The target was a GIY-YIG nuclease family protein from Planctomycetota.

Target sequence: MRRLPRFYCYLLLSDKGEVYCGYTNDIRRRFKEHNSSSNTGWTRGRRWRLLAVKCFLDDRSALLFERWVKKRRWMKPAWIRHSQPRLGELRRRHGISSPH

Starting nanobody, numbered sequentially along the chain: QVKLQESGGGLVQPGESLTLSCAVSVRDFSLYDPGWYRQAPGKQREMVASIFAEGFRPYLDSVKGRFTVSRDNTKNTVKLQMNSLKPEDTAIYYCNALDGYTIDGYEYWGQGTQVTVSS

Computed backbone of the complex, before any changes:
């Protein structure tokens, strides 16, 4: 079966303890953009690590999930807990570093 | 090693109901995002209903109010209750499971079950 396109919701944690929730179809590029010295968005000037990721097989589900989870503060800890065991693999396979 | 087995398809008349069931052979099923997709001849496969580990349940607009997705994490099953069936619901229905806590998003598919609603 041919692979469906992927869409992602993610949480970032800054070196200042801030949390950012985002949506993308290219998580590797987007993570690098957040940490880039040329970043002009509100996430600029911080070192960010990936705190959680959720993958979707359609754009609409990803967008609706982002809205759904933002309204449910309690869901983020579970999302973080479920993501953490897999984040080491993500960093190795996709070149995403964890600032400490 | 991930195996999905659909059941419950068949031939029905318009307005009738069917329940599709899928057994998903994985270890931590509660962490997976299972769902139902369908494909009619000459059309692309489309999401019908999914039930995420977090409890979020997106539906295809044309089936809202008629179809209900549910899961039983103790039996590793996902079900699709299909009410008020219409000829346009005729398709092969596929169960899937998505490991959505990774970038790769490993997806696993059953072989499908035919649903035919006579015209």
């Amino acid at each position: 079966m041919r692979r469906l396109p992927r869409f992602y919701c993610y949480l970032l944690l800054s070196d200042k303890g801030e949390v950012y929730c985002g949506y993308t179809n290219d998580i590797r590029r987007r993570f690098k953009e957040h940490n880039s010295s040329s970043n002009t968005g509100w996430t600029r000037g911080r070192r960010w690590r990936l705190l959680a990721v959720k993958c979707f097989l359609d754009d609409r589900s990803a967008l609706l999930f982002e809205r759904w989870v933002k309204k449910r503060r309690w869901m983020k800890p579970a999302w973080i807990r479920h993501s953490q065991p897999r984040l080491g693999e993500l960093r190795r396979r996709h070149g995403i570093s964890s600032p400490h | 090693q991930v195996k999905l087995q659909e059941s419950g398809g068949g031939l029905v008349q318009p307005g009738e109901s069917l329940t599709l069931s899928c057994a998903v052979s994985v270890r931590d099923f509660s962490l997976y995002d299972p769902g139902w997709y369908r494909q009619a001849p000459g059309k692309q496969r489309e999401m019908v209903a999914s039930i995420f580990a977090e409890g979020f349940r997106p539906y295809l607009d044309s089936v809202k109010g008629r179809f209900t997705v549910s899961r039983d994490n103790t039996k590793n099953t996902v079900k699709l209750q299909m009410n008020s069936l219409k000829p346009e619901d005729t398709a092969i229905y596929y169960c899937n499971a998505l490991d959505g806590y990774t970038i790769d998003g490993y997806e696993y598919w059953g072989q499908g079950t035919q649903v035919t609603v006579s015209s």

All structures and binding effects described here were computed, not measured.

The first round paired I103M with Y106M in the nanobody's CDR3 and left predicted affinity about the same. Like isoleucine, Met103 hydrogen-bonded through its backbone to target Tyr8 and rested against Ile27 and Leu90, while Met106 lost the tyrosine's hydrogen bond to target Arg93. That bond appeared dispensable, and the starting design remained the current lead.

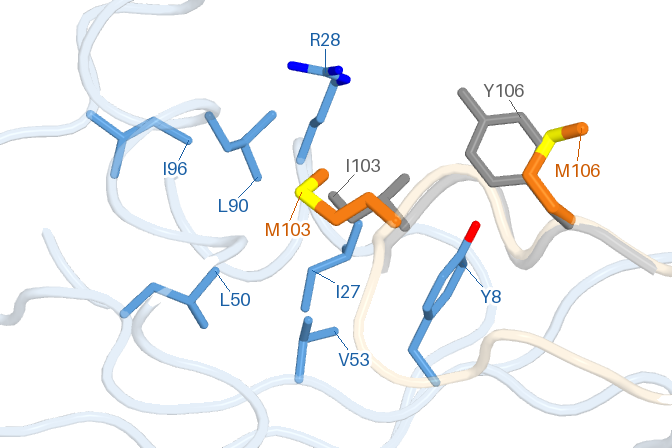
I103M and Y106M near target Tyr8, Ile27 and Leu90, with old side chains gray, new ones orange and target residues blue. Dashes in these pictures mark polar contacts in a single prediction; only those that persist from model to model count as bonds in the text.

L98I, also in CDR3, brought no appreciable predicted change. Both isomers lay against target Leu57, suggesting that this hydrophobic contact tolerated either branching pattern. The replacement was not kept.

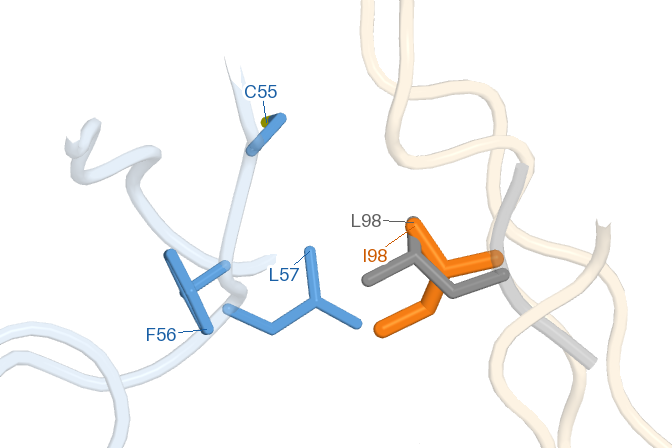
L98I beside target Cys55, Phe56 and Leu57.

Combining D33K in CDR1 with Y101H and D104S in CDR3 produced a large predicted loss, and the variant was discarded. Asp33 had formed a salt bridge with target Lys54, Tyr101 had hydrogen-bonded to Lys54 and His82, and Asp104 had paired with Arg93. No reliable binding arrangement emerged. Placing a lysine opposite Lys54 was a plausible cause, though the three effects could not be separated.

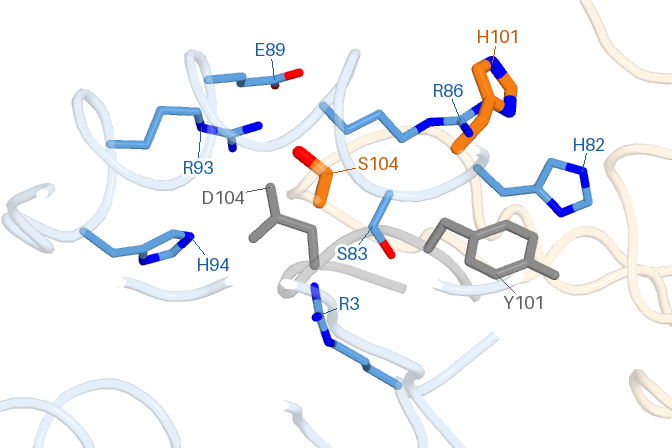
Y101H and D104S, overlaid on the earlier design's pose, near target His82, Arg86 and Arg93.

With F52Y in CDR2, plus Y101D and I103T, expected affinity hardly moved. Tyr52 preserved the ring contacts with target Lys54 and Phe56. Asp101 gave up the tyrosine's interactions with target Lys54, Trp79 and His82, while Thr103 shed hydrophobic contacts but added a backbone hydrogen bond to Glu89. The contacts did not explain why so much could be lost at so little cost. The current lead stood.

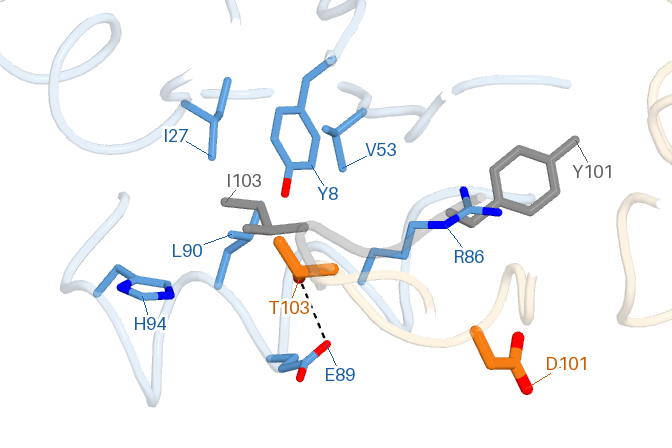
I103T and Y101D near target Tyr8, Arg86, Glu89 and Leu90.

The next round joined L31S in CDR1 to L98I, with a neutral predicted result. Ile98 again met target Leu57, but the small serine lost the leucine's contact with target His82, which apparently contributed little. Neither replacement was retained.

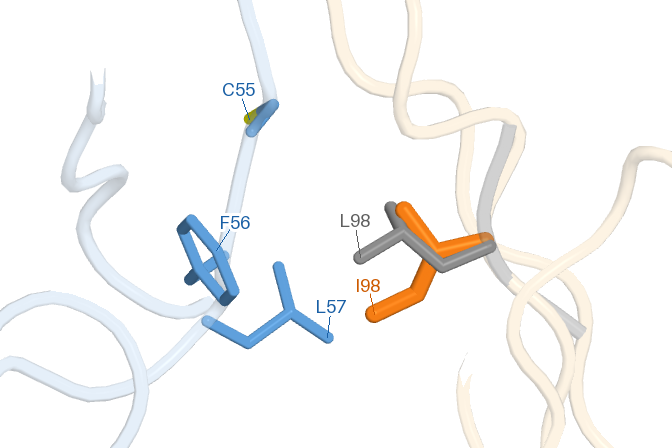
L98I with target Cys55, Phe56 and Leu57.

F56N in CDR2 and G100S in CDR3 were together expected to enhance affinity. The binder's Phe56 had leaned on target Leu64, Phe65 and Trp68, whereas the smaller, polar asparagine touched Trp68 and Met75. Ser100 kept the glycine's backbone hydrogen bond with target Cys55 and added contact with Lys54. Framework Tyr37 also gained a hydrogen bond to target Asp58. Neither replacement could be credited alone, and both entered the current lead.

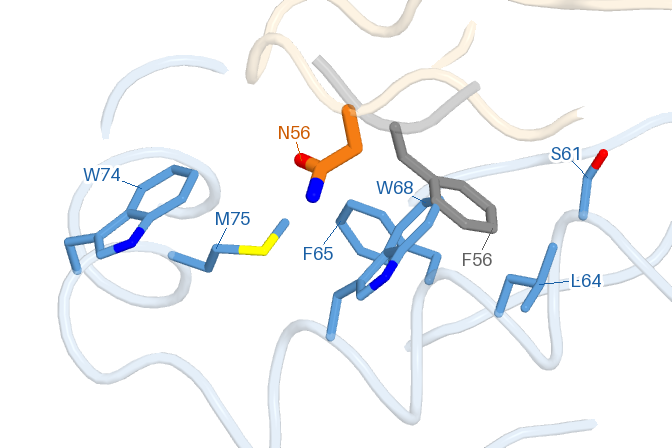
F56N near target Leu64, Phe65, Trp68 and Met75.

A predicted loss followed Y101N and I103Y, so they were dropped. Tyr101 had hydrogen-bonded to target Lys54 and pressed against Trp79, His82 and Ser83, but asparagine only grazed Pro85. Tyr103 still touched target Ile27 and Leu90, although its backbone hydrogen bond moved from Tyr8 to Glu89. Since Y101D had been tolerated in another combination, losing the ring at 101 was at most a partial explanation.

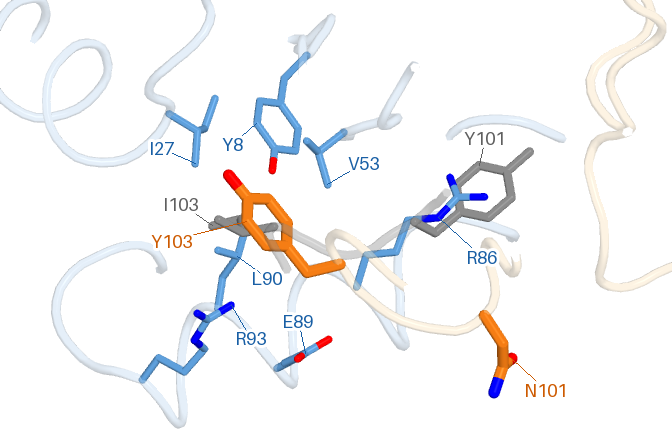
I103Y and Y101N near target Tyr8, Ile27, Glu89 and Leu90.

On its own, I103F left predicted affinity essentially unchanged. Phenylalanine preserved the backbone bond to target Tyr8 and extended to Arg28, Leu50 and Val53. The patch seemed to have room for a ring without rewarding it, and isoleucine stayed.

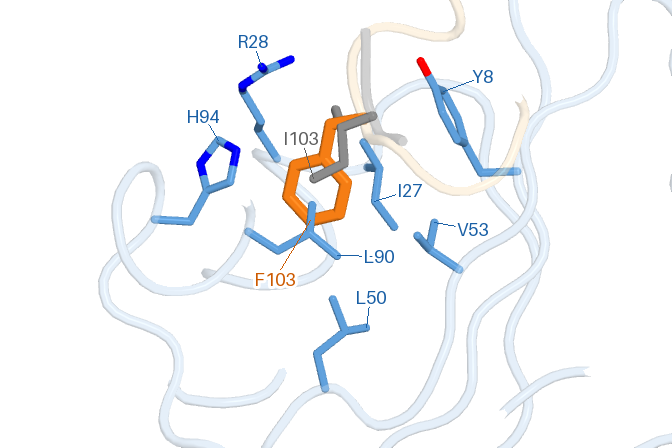
I103F among target Tyr8, Ile27, Leu50, Val53 and Leu90.

Shortening a CDR3 acid through E107D gave a predicted gain. Aspartate retained the salt bridge with target Arg6 and the contact with Leu57, though it no longer lay against Arg3. Framework Trp109 now reached target Leu57, and binder Leu31 touched His82. The shorter side chain may have held the same charge pair with less flexibility while letting its neighbours settle closer. Asp107 joined the current lead.

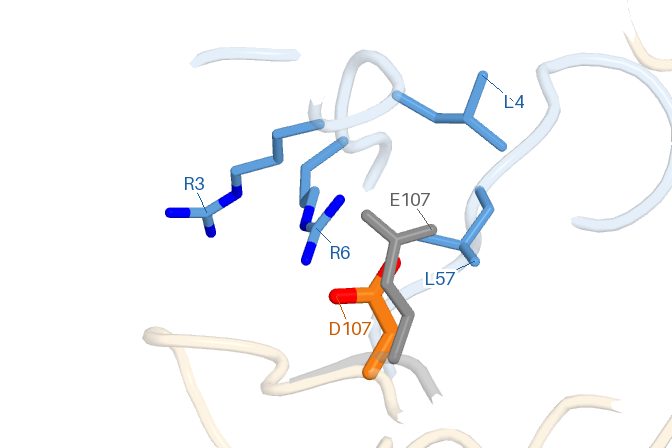
E107D beside target Arg3, Leu4, Arg6 and Leu57.

The reversion S100G, made with I103L, was expected to reduce affinity. Glycine kept the backbone bond with target Cys55 but could not reproduce the serine's hydrogen bond to Lys54. Leu103 remained against target Ile27 and Leu90, while binder Phe52 lost contact with Lys54 and Phe65. The missing hydroxyl was a reasonable suspect, although it was not tested alone. Both replacements were set aside.

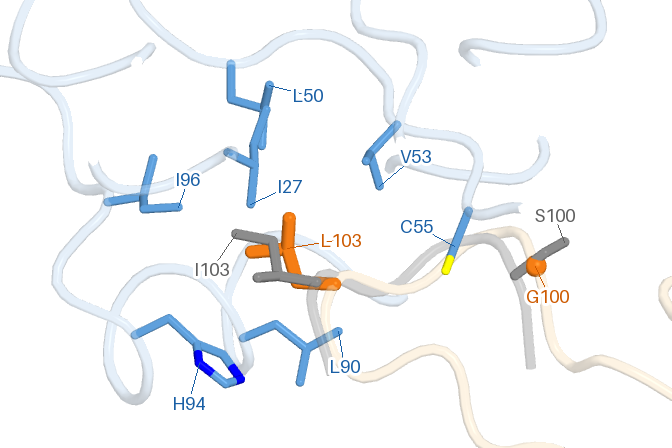
I103L and S100G near target Ile27, Val53, Cys55 and Leu90.

Taken singly, I103T yielded neither a predicted gain nor a loss. Threonine held the backbone bond to target Tyr8 and the contact with Ile27, but relinquished Arg28, Leu90, His94 and Ile96. Extensive hydrophobic contact therefore seemed unnecessary here. The current lead was unchanged.

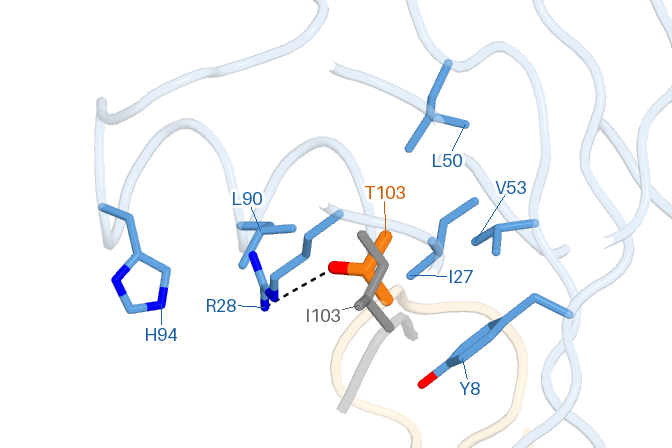
I103T near target Tyr8, Ile27 and Leu90.

E54Y in CDR2, with S100D and Y101I, was expected to reduce affinity sharply. Tyr54 exchanged the glutamate's salt bridge with target Lys54 for contacts along Trp74, Met75, Ala78 and Trp79. Asp100 formed its own bridge to Lys54 but lost the backbone bond with Cys55, and Ile101 touched only Arg86. Binder Phe52 also left target Phe65 and Trp68. The new contacts apparently could not offset this rearrangement, and none of the replacements was kept.

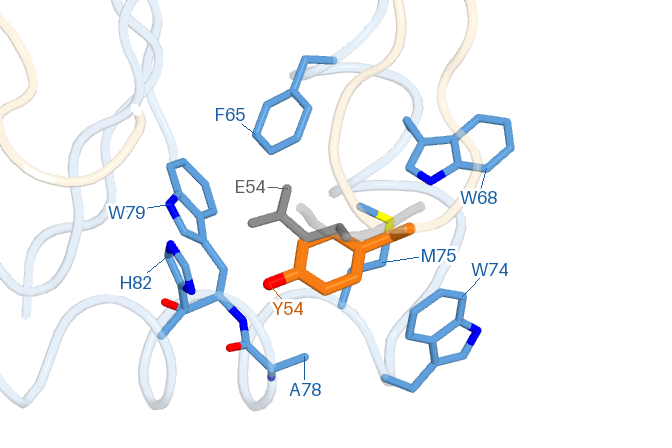
E54Y among target Trp74, Met75, Ala78, Trp79 and His82.

For Y101K, I103E and Y106G, the result was a large predicted loss. The old residues had supplied hydrogen bonds to target Lys54, Tyr8 and Arg93, and the variant could not be placed with confidence. A positive charge near Lys54, an acid on a hydrophobic patch and a more flexible loop could each have contributed. The current lead was retained.

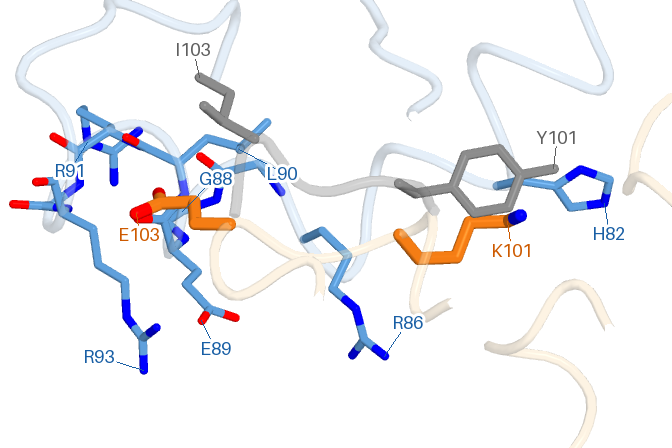
I103E and Y101K, overlaid on the earlier design's pose, near target His82, Arg86, Glu89 and Leu90.

Another CDR3 round combined L98Y, G105D and Y106F, and expected affinity fell steeply. Leu98 had rested on target Phe56 and Leu57, the Gly105 backbone had bonded to Arg6, and Tyr106 to Arg93. No dependable complex was obtained, leaving the cause uncertain, though crowding at 98 or an acid at 105 may have disturbed the loop. The set was discarded.

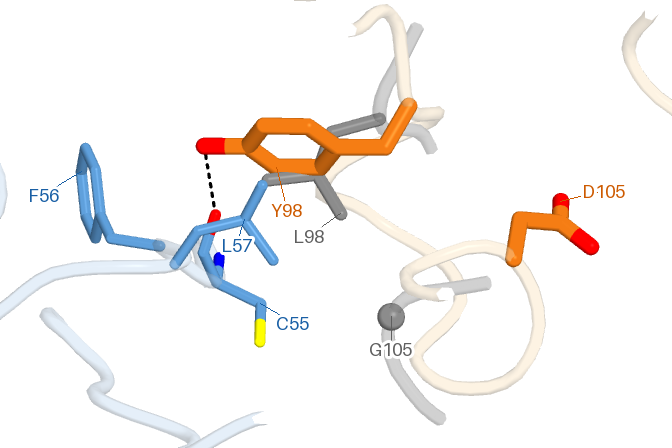
L98Y and G105D near target Cys55, Phe56 and Leu57.

A53G and E54D in CDR2, together with G105P, delivered a predicted gain. Gly53 replaced the alanine's contact with target His82 with a backbone hydrogen bond. Asp54 touched only target Trp74, surrendering the salt bridge with Lys54. Pro105 kept the backbone bond to target Arg6 and added contact with Cys55. Proline may have steadied CDR3 while the smaller residues eased the fit of CDR2, but their shares were unresolved. All three passed into the current lead.

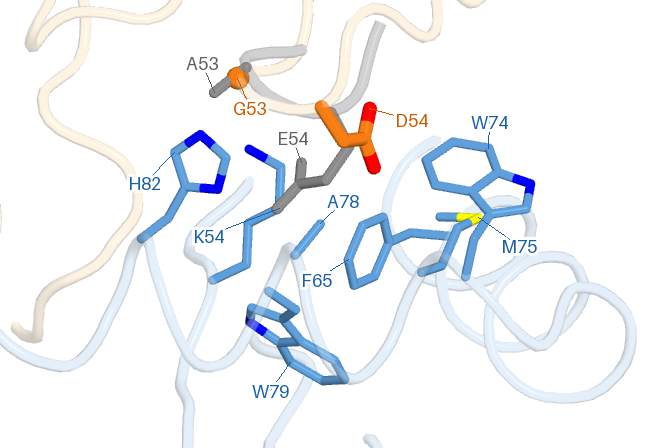
E54D and A53G near target Lys54, Trp74 and His82.

The round comprising F52N, P58W and D99N ended in a large predicted loss. Phe52 had contacted target Lys54, Phe56, Phe65 and Trp68, whereas asparagine scarcely reached Lys54. Trp58 lay on target Leu64 instead of Trp68, and neutral Asn99 lost the salt bridge with Arg86. Stripping the ring from an aromatic cluster probably mattered, although it was not an isolated change. The variant was not pursued.

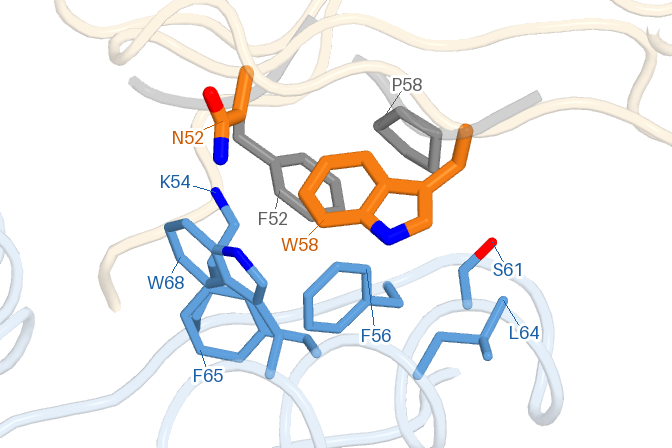
F52N and P58W near target Lys54, Phe56, Leu64, Phe65 and Trp68.

D54I, N56W and S100K were together expected to reduce affinity greatly. Ile54 and Trp56 spread across target Phe65, Trp68 and neighbouring residues, but the hydrogen bond from Asn56 to target Arg72 disappeared. Lys100 lost the bonds to target Lys54 and Cys55 and brought a like charge near Lys54. Added hydrophobic contact apparently could not compensate, and the current lead stayed in place.

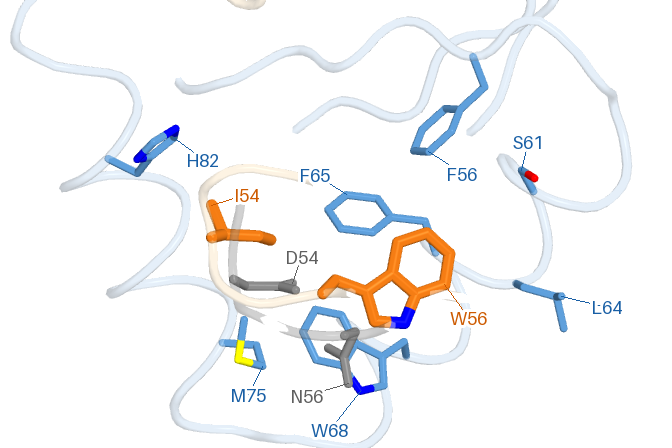
D54I and N56W among target Leu64, Phe65, Trp68, Met75 and His82.

The best design overall carried A53G, E54D, F56N, G100S, G105P and E107D. It showed a large predicted gain over the starting nanobody, with a confidently modelled interface.

Final sequence: QVKLQESGGGLVQPGESLTLSCAVSVRDFSLYDPGWYRQAPGKQREMVASIFGDGNRPYLDSVKGRFTVSRDNTKNTVKLQMNSLKPEDTAIYYCNALDSYTIDPYDYWGQGTQVTVSS

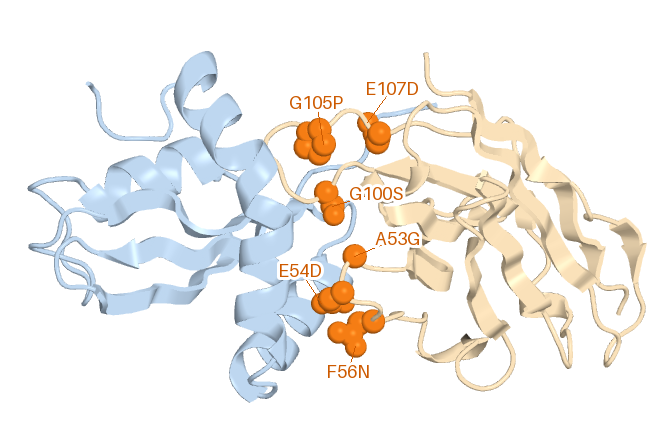
The final complex, with the target pale blue, the binder pale orange and side chains that differ from the start shown as orange spheres.

For this target, the predictions favored a binder organized around the strand bearing target Lys54 and Cys55. Binder Asp33 supplied a countercharge for Lys54, Ser100 and Tyr101 hydrogen-bonded to it, and the backbone at 100 paired with Cys55. Further acids at binder positions 61, 99, 104 and 107 met the target's arginines, with aspartate preferred to glutamate at 107.

In CDR2, the models favored an aromatic ring at 52 against the target's Phe56, Phe65 and Trp68, accompanied by small or polar residues at 53, 54 and 56. In CDR3, they accepted leucine or isoleucine at 98 and favored proline at 105 as part of a combination. Position 103 tolerated side chains from threonine to phenylalanine. Framework Tyr37, Arg45 and Trp109 covered the target's N-terminal segment.

The predictions argued against lysine at binder positions 33, 100 or 101, bulky replacements at 54, 56, 58 or 98, and removal of the ring at 52, although each warning came from combined replacements. More hydrophobic contact was not in itself a route to higher predicted affinity.